Designing an antibody Fv against a DprA winged helix domain

How does an antibody grip a surface where small nonpolar side chains lie among long charged ones and exposed backbone? The nonpolar parts call for a close fit, while any polar group that gets buried needs a partner to replace the water it loses. That is the problem posed by this site on a DprA winged helix domain-containing protein from Acidithiobacillus.

The target sequence, which may be one domain of the protein, is: MDRLTLQDRDRVIACLRAGPMTVAEISKQLHLSASRINNIILDMERHSQVHALRCVKSIRGHPVNLWALKTIPLEHTQ

The starting Fv is: VH: EVQLVQSGAEVKKPGESLKISCKGSGYTYTIYFMHWVRQAPGQRLEWMGSILSDTGNPAYNQKFKDRFVFSLDTSVSTAYLQISSLKAEDTAVYYCARQMTINDIYWGQGTTVTVSS VL: DIQMTQSPSSVSASVGDRVTITCSASQGIGKYLNWYQQKPGKAPKLLIYHASYLQSGVPSRFSGSGSGTDFTLTISSLQPEDFATYYCQYNGESLRTFGGGTKLEIK

All structures here are computed, and each change in binding is a model's prediction about the interface rather than a measurement. Numbering is sequential along each chain, not by an antibody scheme. Binder residues always carry VH or VL, and residues without a prefix are the target's. Each mutant is compared with the parent sequence, meaning the best design up to that point.

1. What does a negative charge in CDR-H3 do, as in VH N103E? The replacement is predicted to be helpful, and it enters the parent sequence. VH Asn103 only grazes Thr77, and the glutamate likewise only grazes Pro73. No salt bridge appears, so the contacts leave the gain unexplained.

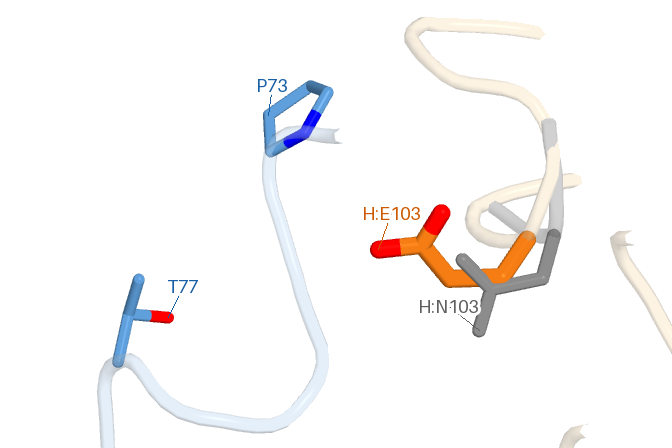
VH N103E is shown with the target's Pro73 and Thr77, with the old side chain gray, the new one orange and target residues blue. In every panel, a dashed line is a polar contact in that particular model; some don't hold up in repeat predictions, and the text doesn't count them.

2. What follows when a nearby methionine is cut down to a methyl group in VH M100A? This is also predicted to be helpful and is carried forward. Methionine and alanine both lie at the edge of contact with Ala14, Arg17 and Ala18. The long, flexible side chain may take up room in CDR-H3 while offering the target little, though the unchanged contacts cannot confirm this.

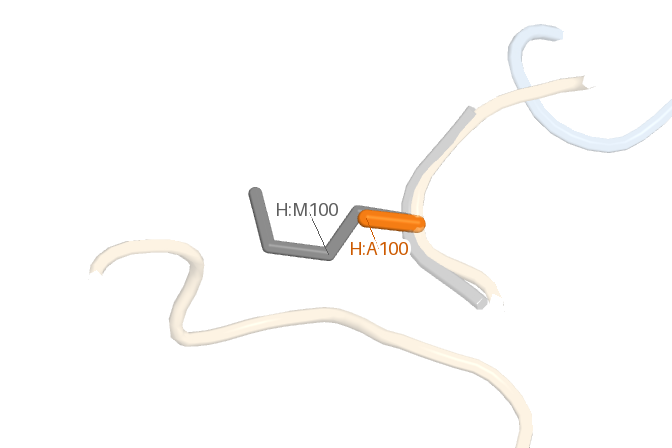
VH M100A is shown with no target residue close enough to be drawn.

3. Can leucine stand in for arginine in CDR-L3, as in VL R96L? The replacement is predicted to be very harmful, and the parent sequence stays. VL Arg96 forms a hydrogen bond to the backbone of Ala18, at the end of a target helix, where carbonyl groups typically lack partners. A leucine side chain cannot donate such a bond, which may be why the model no longer places the Fv with confidence.

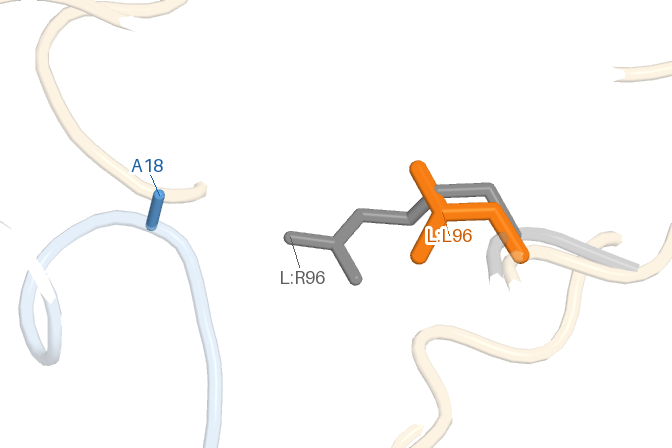
VL R96L, laid onto the parent's pose, is shown with the target's Ala18.

4. How does CDR-L2 take an acidic side chain in VL H50E? The change is predicted to be harmless but brings no gain, so it is not kept. VL His50 rests against Ile72, whereas the glutamate finds no lasting partner on the target. Meanwhile VH Ile102 gains contact with Ala18 and Gly19. Either the histidine contributes little, or this adjustment makes up for its loss.

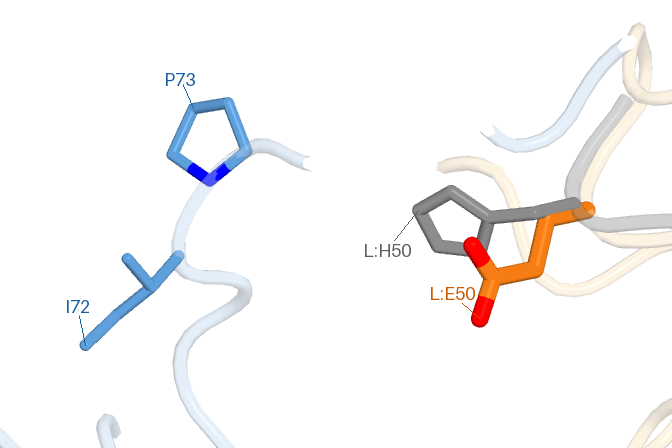
VL H50E is shown with the target's Ile72 and Pro73.

5. What happens when VH T55H puts an imidazole ring into CDR-H2? The mutant is set aside, because the replacement is predicted to be harmful. VH Thr55 hydrogen-bonds to the backbone of Gln29 and fits against Leu30 and His31. Histidine gives these up and bonds to Arg11 instead. The short threonine seems to suit this helix end, and the new bond apparently does not repay what is lost.

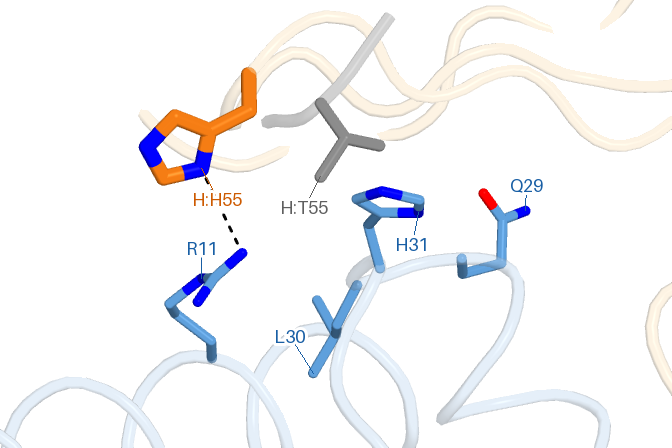
VH T55H is shown with the target's Arg11, Gln29, Leu30 and His31.

6. Would a small polar residue serve at VL position 96, as in VL R96T? Like leucine, threonine is predicted to be very harmful, and the arginine stays. Again the model cannot settle on a bound arrangement. Threonine can donate a hydrogen bond, but it is probably too short to reach the backbone of Ala18. Together, these mutants suggest that the position needs a donor with long reach, and perhaps the positive charge too.

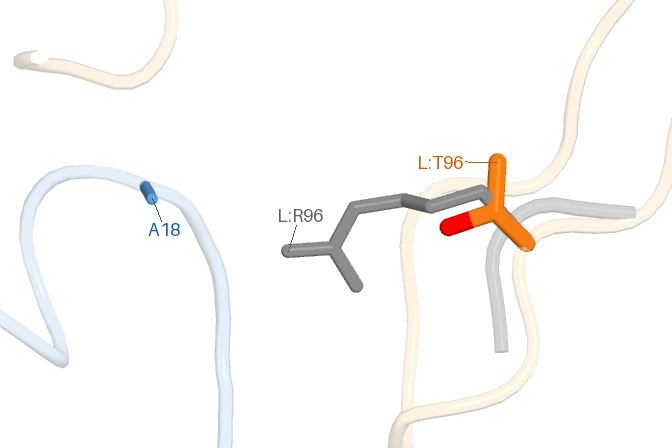
VL R96T, laid onto the parent's pose, is shown with the target's Ala18.

7. How does a large aromatic surface compare with a charge in VH D54W? The exchange is predicted to be severely harmful and is dropped. VH Asp54 in CDR-H2 forms a salt bridge with Arg11. Tryptophan lies against Arg11 and Leu30, and VL Ser94 gains contact with Glu25, but the charge pair is gone. The likely lesson is that Arg11 is better met by a carboxylate than by bulk.

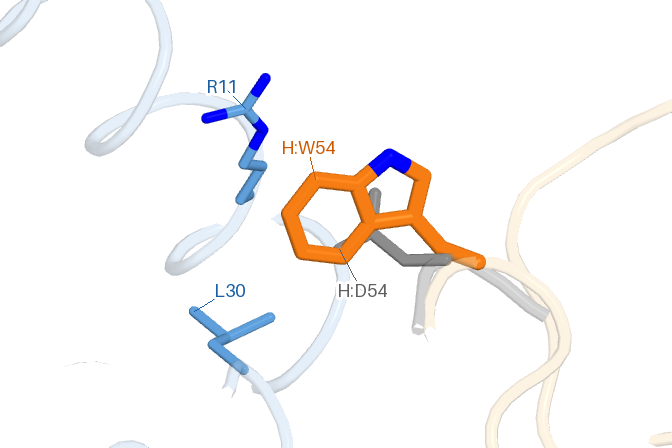
VH D54W is shown with the target's Arg11 and Leu30.

8. What if glycines in CDR-L1 and CDR-L3 acquire side chains, in VL G28N + VL G92T? The pair is predicted to be harmless, with no real gain, and the parent sequence stands. VL Asn28 keeps the glycine's hydrogen bond to Arg54, which uses the binder's backbone and needs no particular side chain. VL Thr92 firms up a marginal contact with Pro20, but VH Gln99 loses its bond to the backbone of Ala18. These effects may cancel.

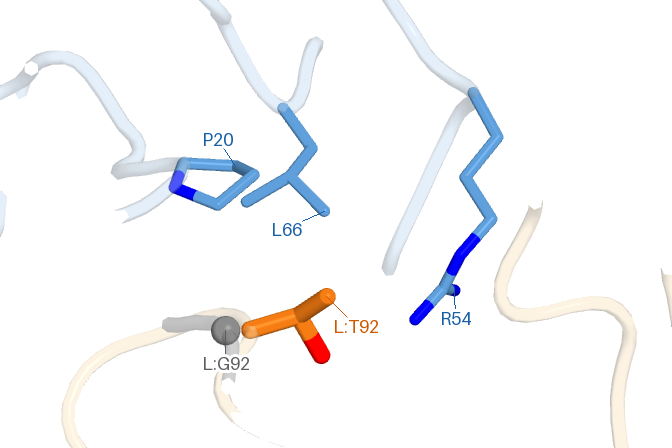
VL G92T is shown with the target's Pro20, Arg54 and Leu66.

9. Can a polar side chain of similar size replace leucine in CDR-H2, as in VH L52N? A very harmful effect is predicted, so the leucine remains. VH Leu52 lies against Gln29, and with asparagine the model finds no trustworthy placement for the Fv. An amide might seem a natural partner for glutamine, but the leucine probably supplies a nonpolar fit that asparagine cannot reproduce.

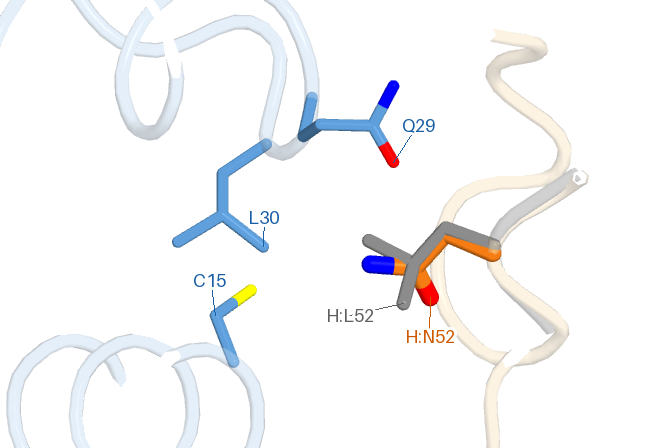
VH L52N, laid onto the parent's pose, is shown with the target's Cys15, Gln29 and Leu30.

10. Does the shape of a hydrophobic residue matter in CDR-H1, where VH F33I swaps a ring for a branched chain? The swap is predicted to be very harmful and is rejected. VH Phe33 covers Cys15 and Ala18, small residues on the face of a helix. With isoleucine, the modelled complex becomes unreliable. Such small target side chains plausibly leave a space that a broad ring fills and isoleucine does not.

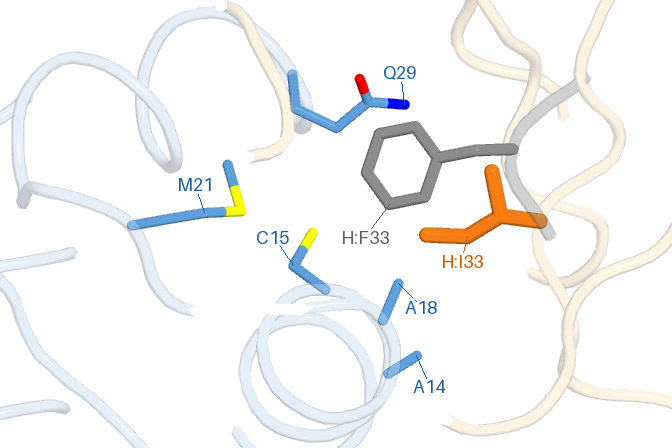
VH F33I is shown with the target's Ala14, Cys15, Ala18, Met21 and Gln29.

11. What comes of changing CDR-H3 and CDR-L1 together in VH I102L + VL G30T? The combination is predicted to be very helpful, and both replacements join the parent sequence. VH Leu102 keeps the backbone-to-backbone hydrogen bond with Arg17 but gives up the isoleucine's contact with Ile72. VL Thr30 settles against Leu53 and Arg54 on a target strand, where glycine had no consistent contact. Elsewhere, the backbone of VH Asn57 gains a bond to Gln29, while VL Glu93 loses its backbone bond with Pro20, its salt bridge with Arg54 and its contact with Leu66. The new strand contact is an appealing explanation, but neither replacement can be credited alone.

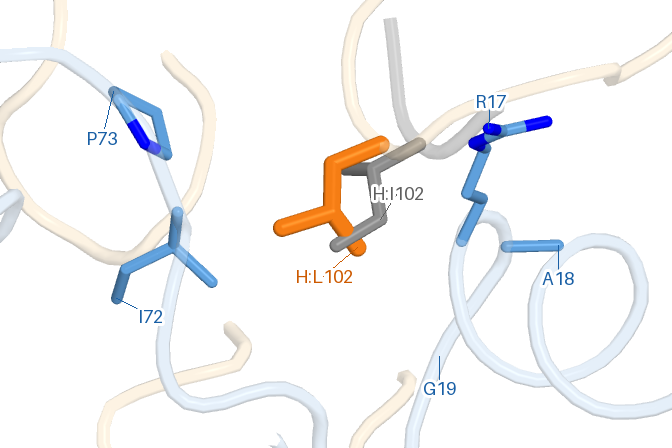
VH I102L is shown with the target's Arg17, Ala18, Gly19, Ile72 and Pro73.

12. How does a smaller ring fare in CDR-L2, in VL Y53H? It is predicted to be harmless, though no better, and is not adopted. VL Tyr53 leans on Pro73, while histidine makes no persistent contact. Aromatic rings often pair well with proline, but this pairing appears to add little.

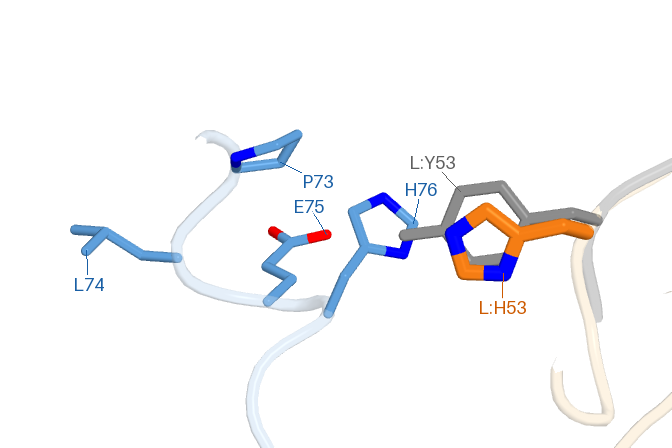
VL Y53H is shown with the target's Pro73, Leu74, Glu75 and His76.

13. What does a carboxylate near Arg17 do, as in VH T101D? The predicted effect is neutral, so threonine stays in this CDR-H3 position. Both side chains lie against Arg17, and the aspartate forms no salt bridge with it. VH Asn57 also loses the bond from its own backbone to Gln29. Placing opposite charges close together does not guarantee a geometry in which they pair.

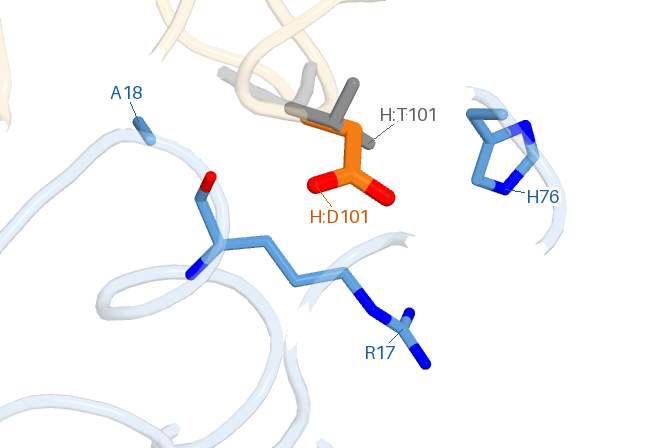
VH T101D is shown with the target's Arg17, Ala18 and His76.

14. What about an arginine in CDR-L2 with an alanine in CDR-L3, VL Y53R + VL G92A? Together they are predicted to be harmless without being helpful, and neither is kept. VL Arg53 leaves Pro73 and only brushes Leu74, while VL Ala92 sits more firmly against Pro20 than glycine does. VH Leu102 gains contact with Ala18, VL Tyr32 meets Ala68, and VL Glu93 recovers its salt bridge with Arg54, but the VH Asn57 backbone bond is lost. Added contacts need not add up to a better prediction.

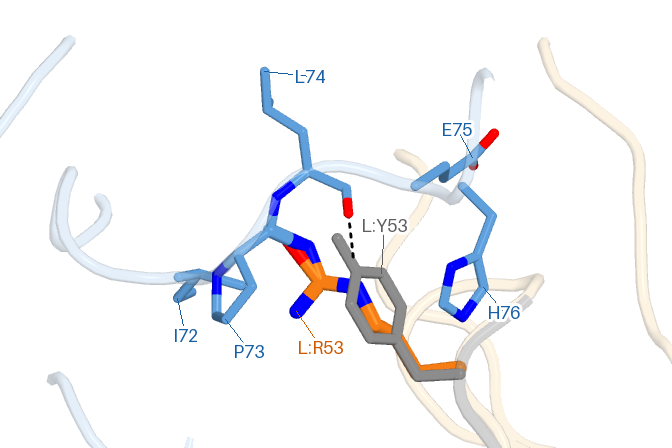
VL Y53R is shown with the target's Ile72, Pro73, Leu74, Glu75 and His76.

15. What happens when VH E103N restores the original asparagine? The reversal is predicted to be harmless, and with nothing gained the glutamate stays. Neither residue holds a contact with the target here, and the VH Asn57 backbone bond again drops out. The earlier benefit of glutamate may therefore depend on the surrounding sequence, or may be less secure than it first appears.

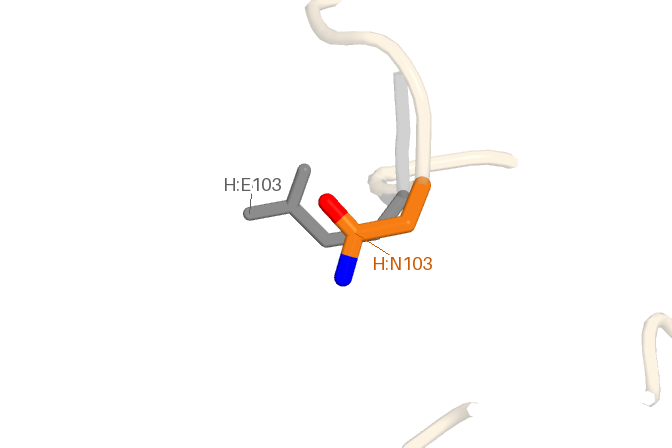
VH E103N is shown with no target residue close enough to be drawn.

16. How does CDR-H3 respond to a proline and the return of isoleucine, in VH A100P + VH L102I? The pair is predicted to be harmful and is discarded. VH Pro100 skims Ala14, Arg17 and Ala18 just as alanine does. VH Ile102 keeps the backbone bond with Arg17 and adds contact with Ala18 and Ile72, while the VH Asn57 backbone bond disappears. That bond is also lost in neutral mutants, so the contacts do not explain the decline. Proline may strain the loop, or leucine may suit it better than isoleucine, and this mutant cannot separate the two.

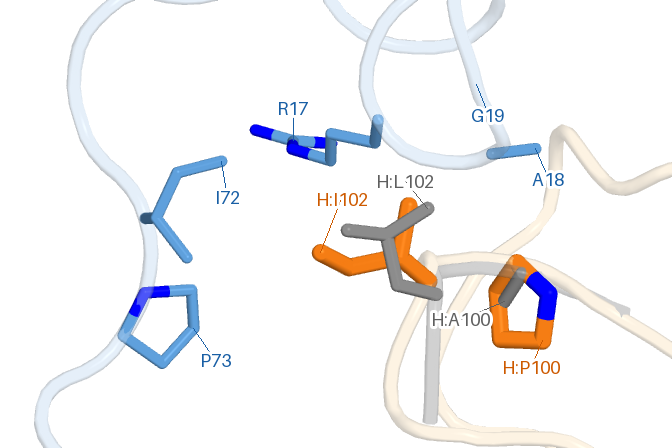
VH A100P + VH L102I is shown with the target's Arg17, Ala18, Gly19, Ile72 and Pro73.

17. Can an aliphatic side chain take the tyrosine's place in VL Y53L? Leucine is predicted to be harmless but no improvement, so the parent sequence is unchanged. It makes only glancing contact with Ile72 and Pro73, where the tyrosine rests properly on Pro73. With histidine and, in a paired mutant, arginine also tolerated, this position appears undemanding.

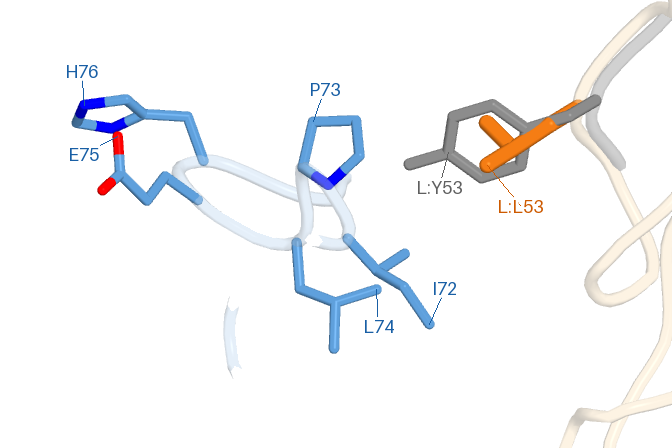
VL Y53L is shown with the target's Ile72, Pro73, Leu74, Glu75 and His76.

The best design overall carries VH M100A + VH I102L + VH N103E + VL G30T. It is predicted to bind far better than the starting Fv, and its interface is modelled with confidence.

Its sequence is: VH: EVQLVQSGAEVKKPGESLKISCKGSGYTYTIYFMHWVRQAPGQRLEWMGSILSDTGNPAYNQKFKDRFVFSLDTSVSTAYLQISSLKAEDTAVYYCARQATLEDIYWGQGTTVTVSS VL: DIQMTQSPSSVSASVGDRVTITCSASQGITKYLNWYQQKPGKAPKLLIYHASYLQSGVPSRFSGSGSGTDFTLTISSLQPEDFATYYCQYNGESLRTFGGGTKLEIK

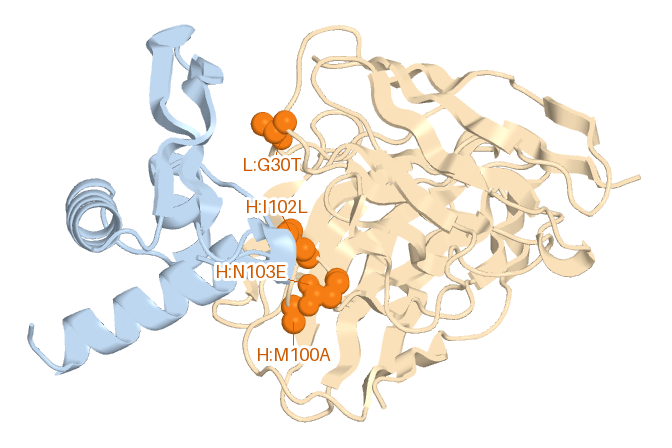
The whole final complex is shown with the target pale blue, the binder pale orange and the side chains that differ from the start as orange spheres.

What, then, does this target want from a binder? The predictions favor a close nonpolar fit surrounded by well-placed polar groups. That means an aromatic ring at VH 33 over Cys15 and Ala18, a leucine at VH 52 against Cys15 and Gln29, a carboxylate at VH 54 for Arg11, and a compact threonine at VH 55 for the backbone of Gln29. They also favor arginine at VL 96, which bonds to the backbone of Ala18 in the earlier models, although that bond is not evident in the final one.

In CDR-H3, the predictions prefer a small alanine to methionine at VH 100. They favor leucine at VH 102, whose backbone pairs with Arg17, in combination with threonine at VL 30 against Leu53 and Arg54. VL 50 and VL 53, which face Ile72 and Pro73, tolerate the replacements tried without gaining from them, and the case for glutamate at VH 103 is mixed.

The changes to avoid, on these predictions, are removing the ring at VH 33, making VH 52 polar, trading the polar contacts of VH 54 or VH 55 for larger rings, shortening VL 96, and combining proline at VH 100 with isoleucine at VH 102.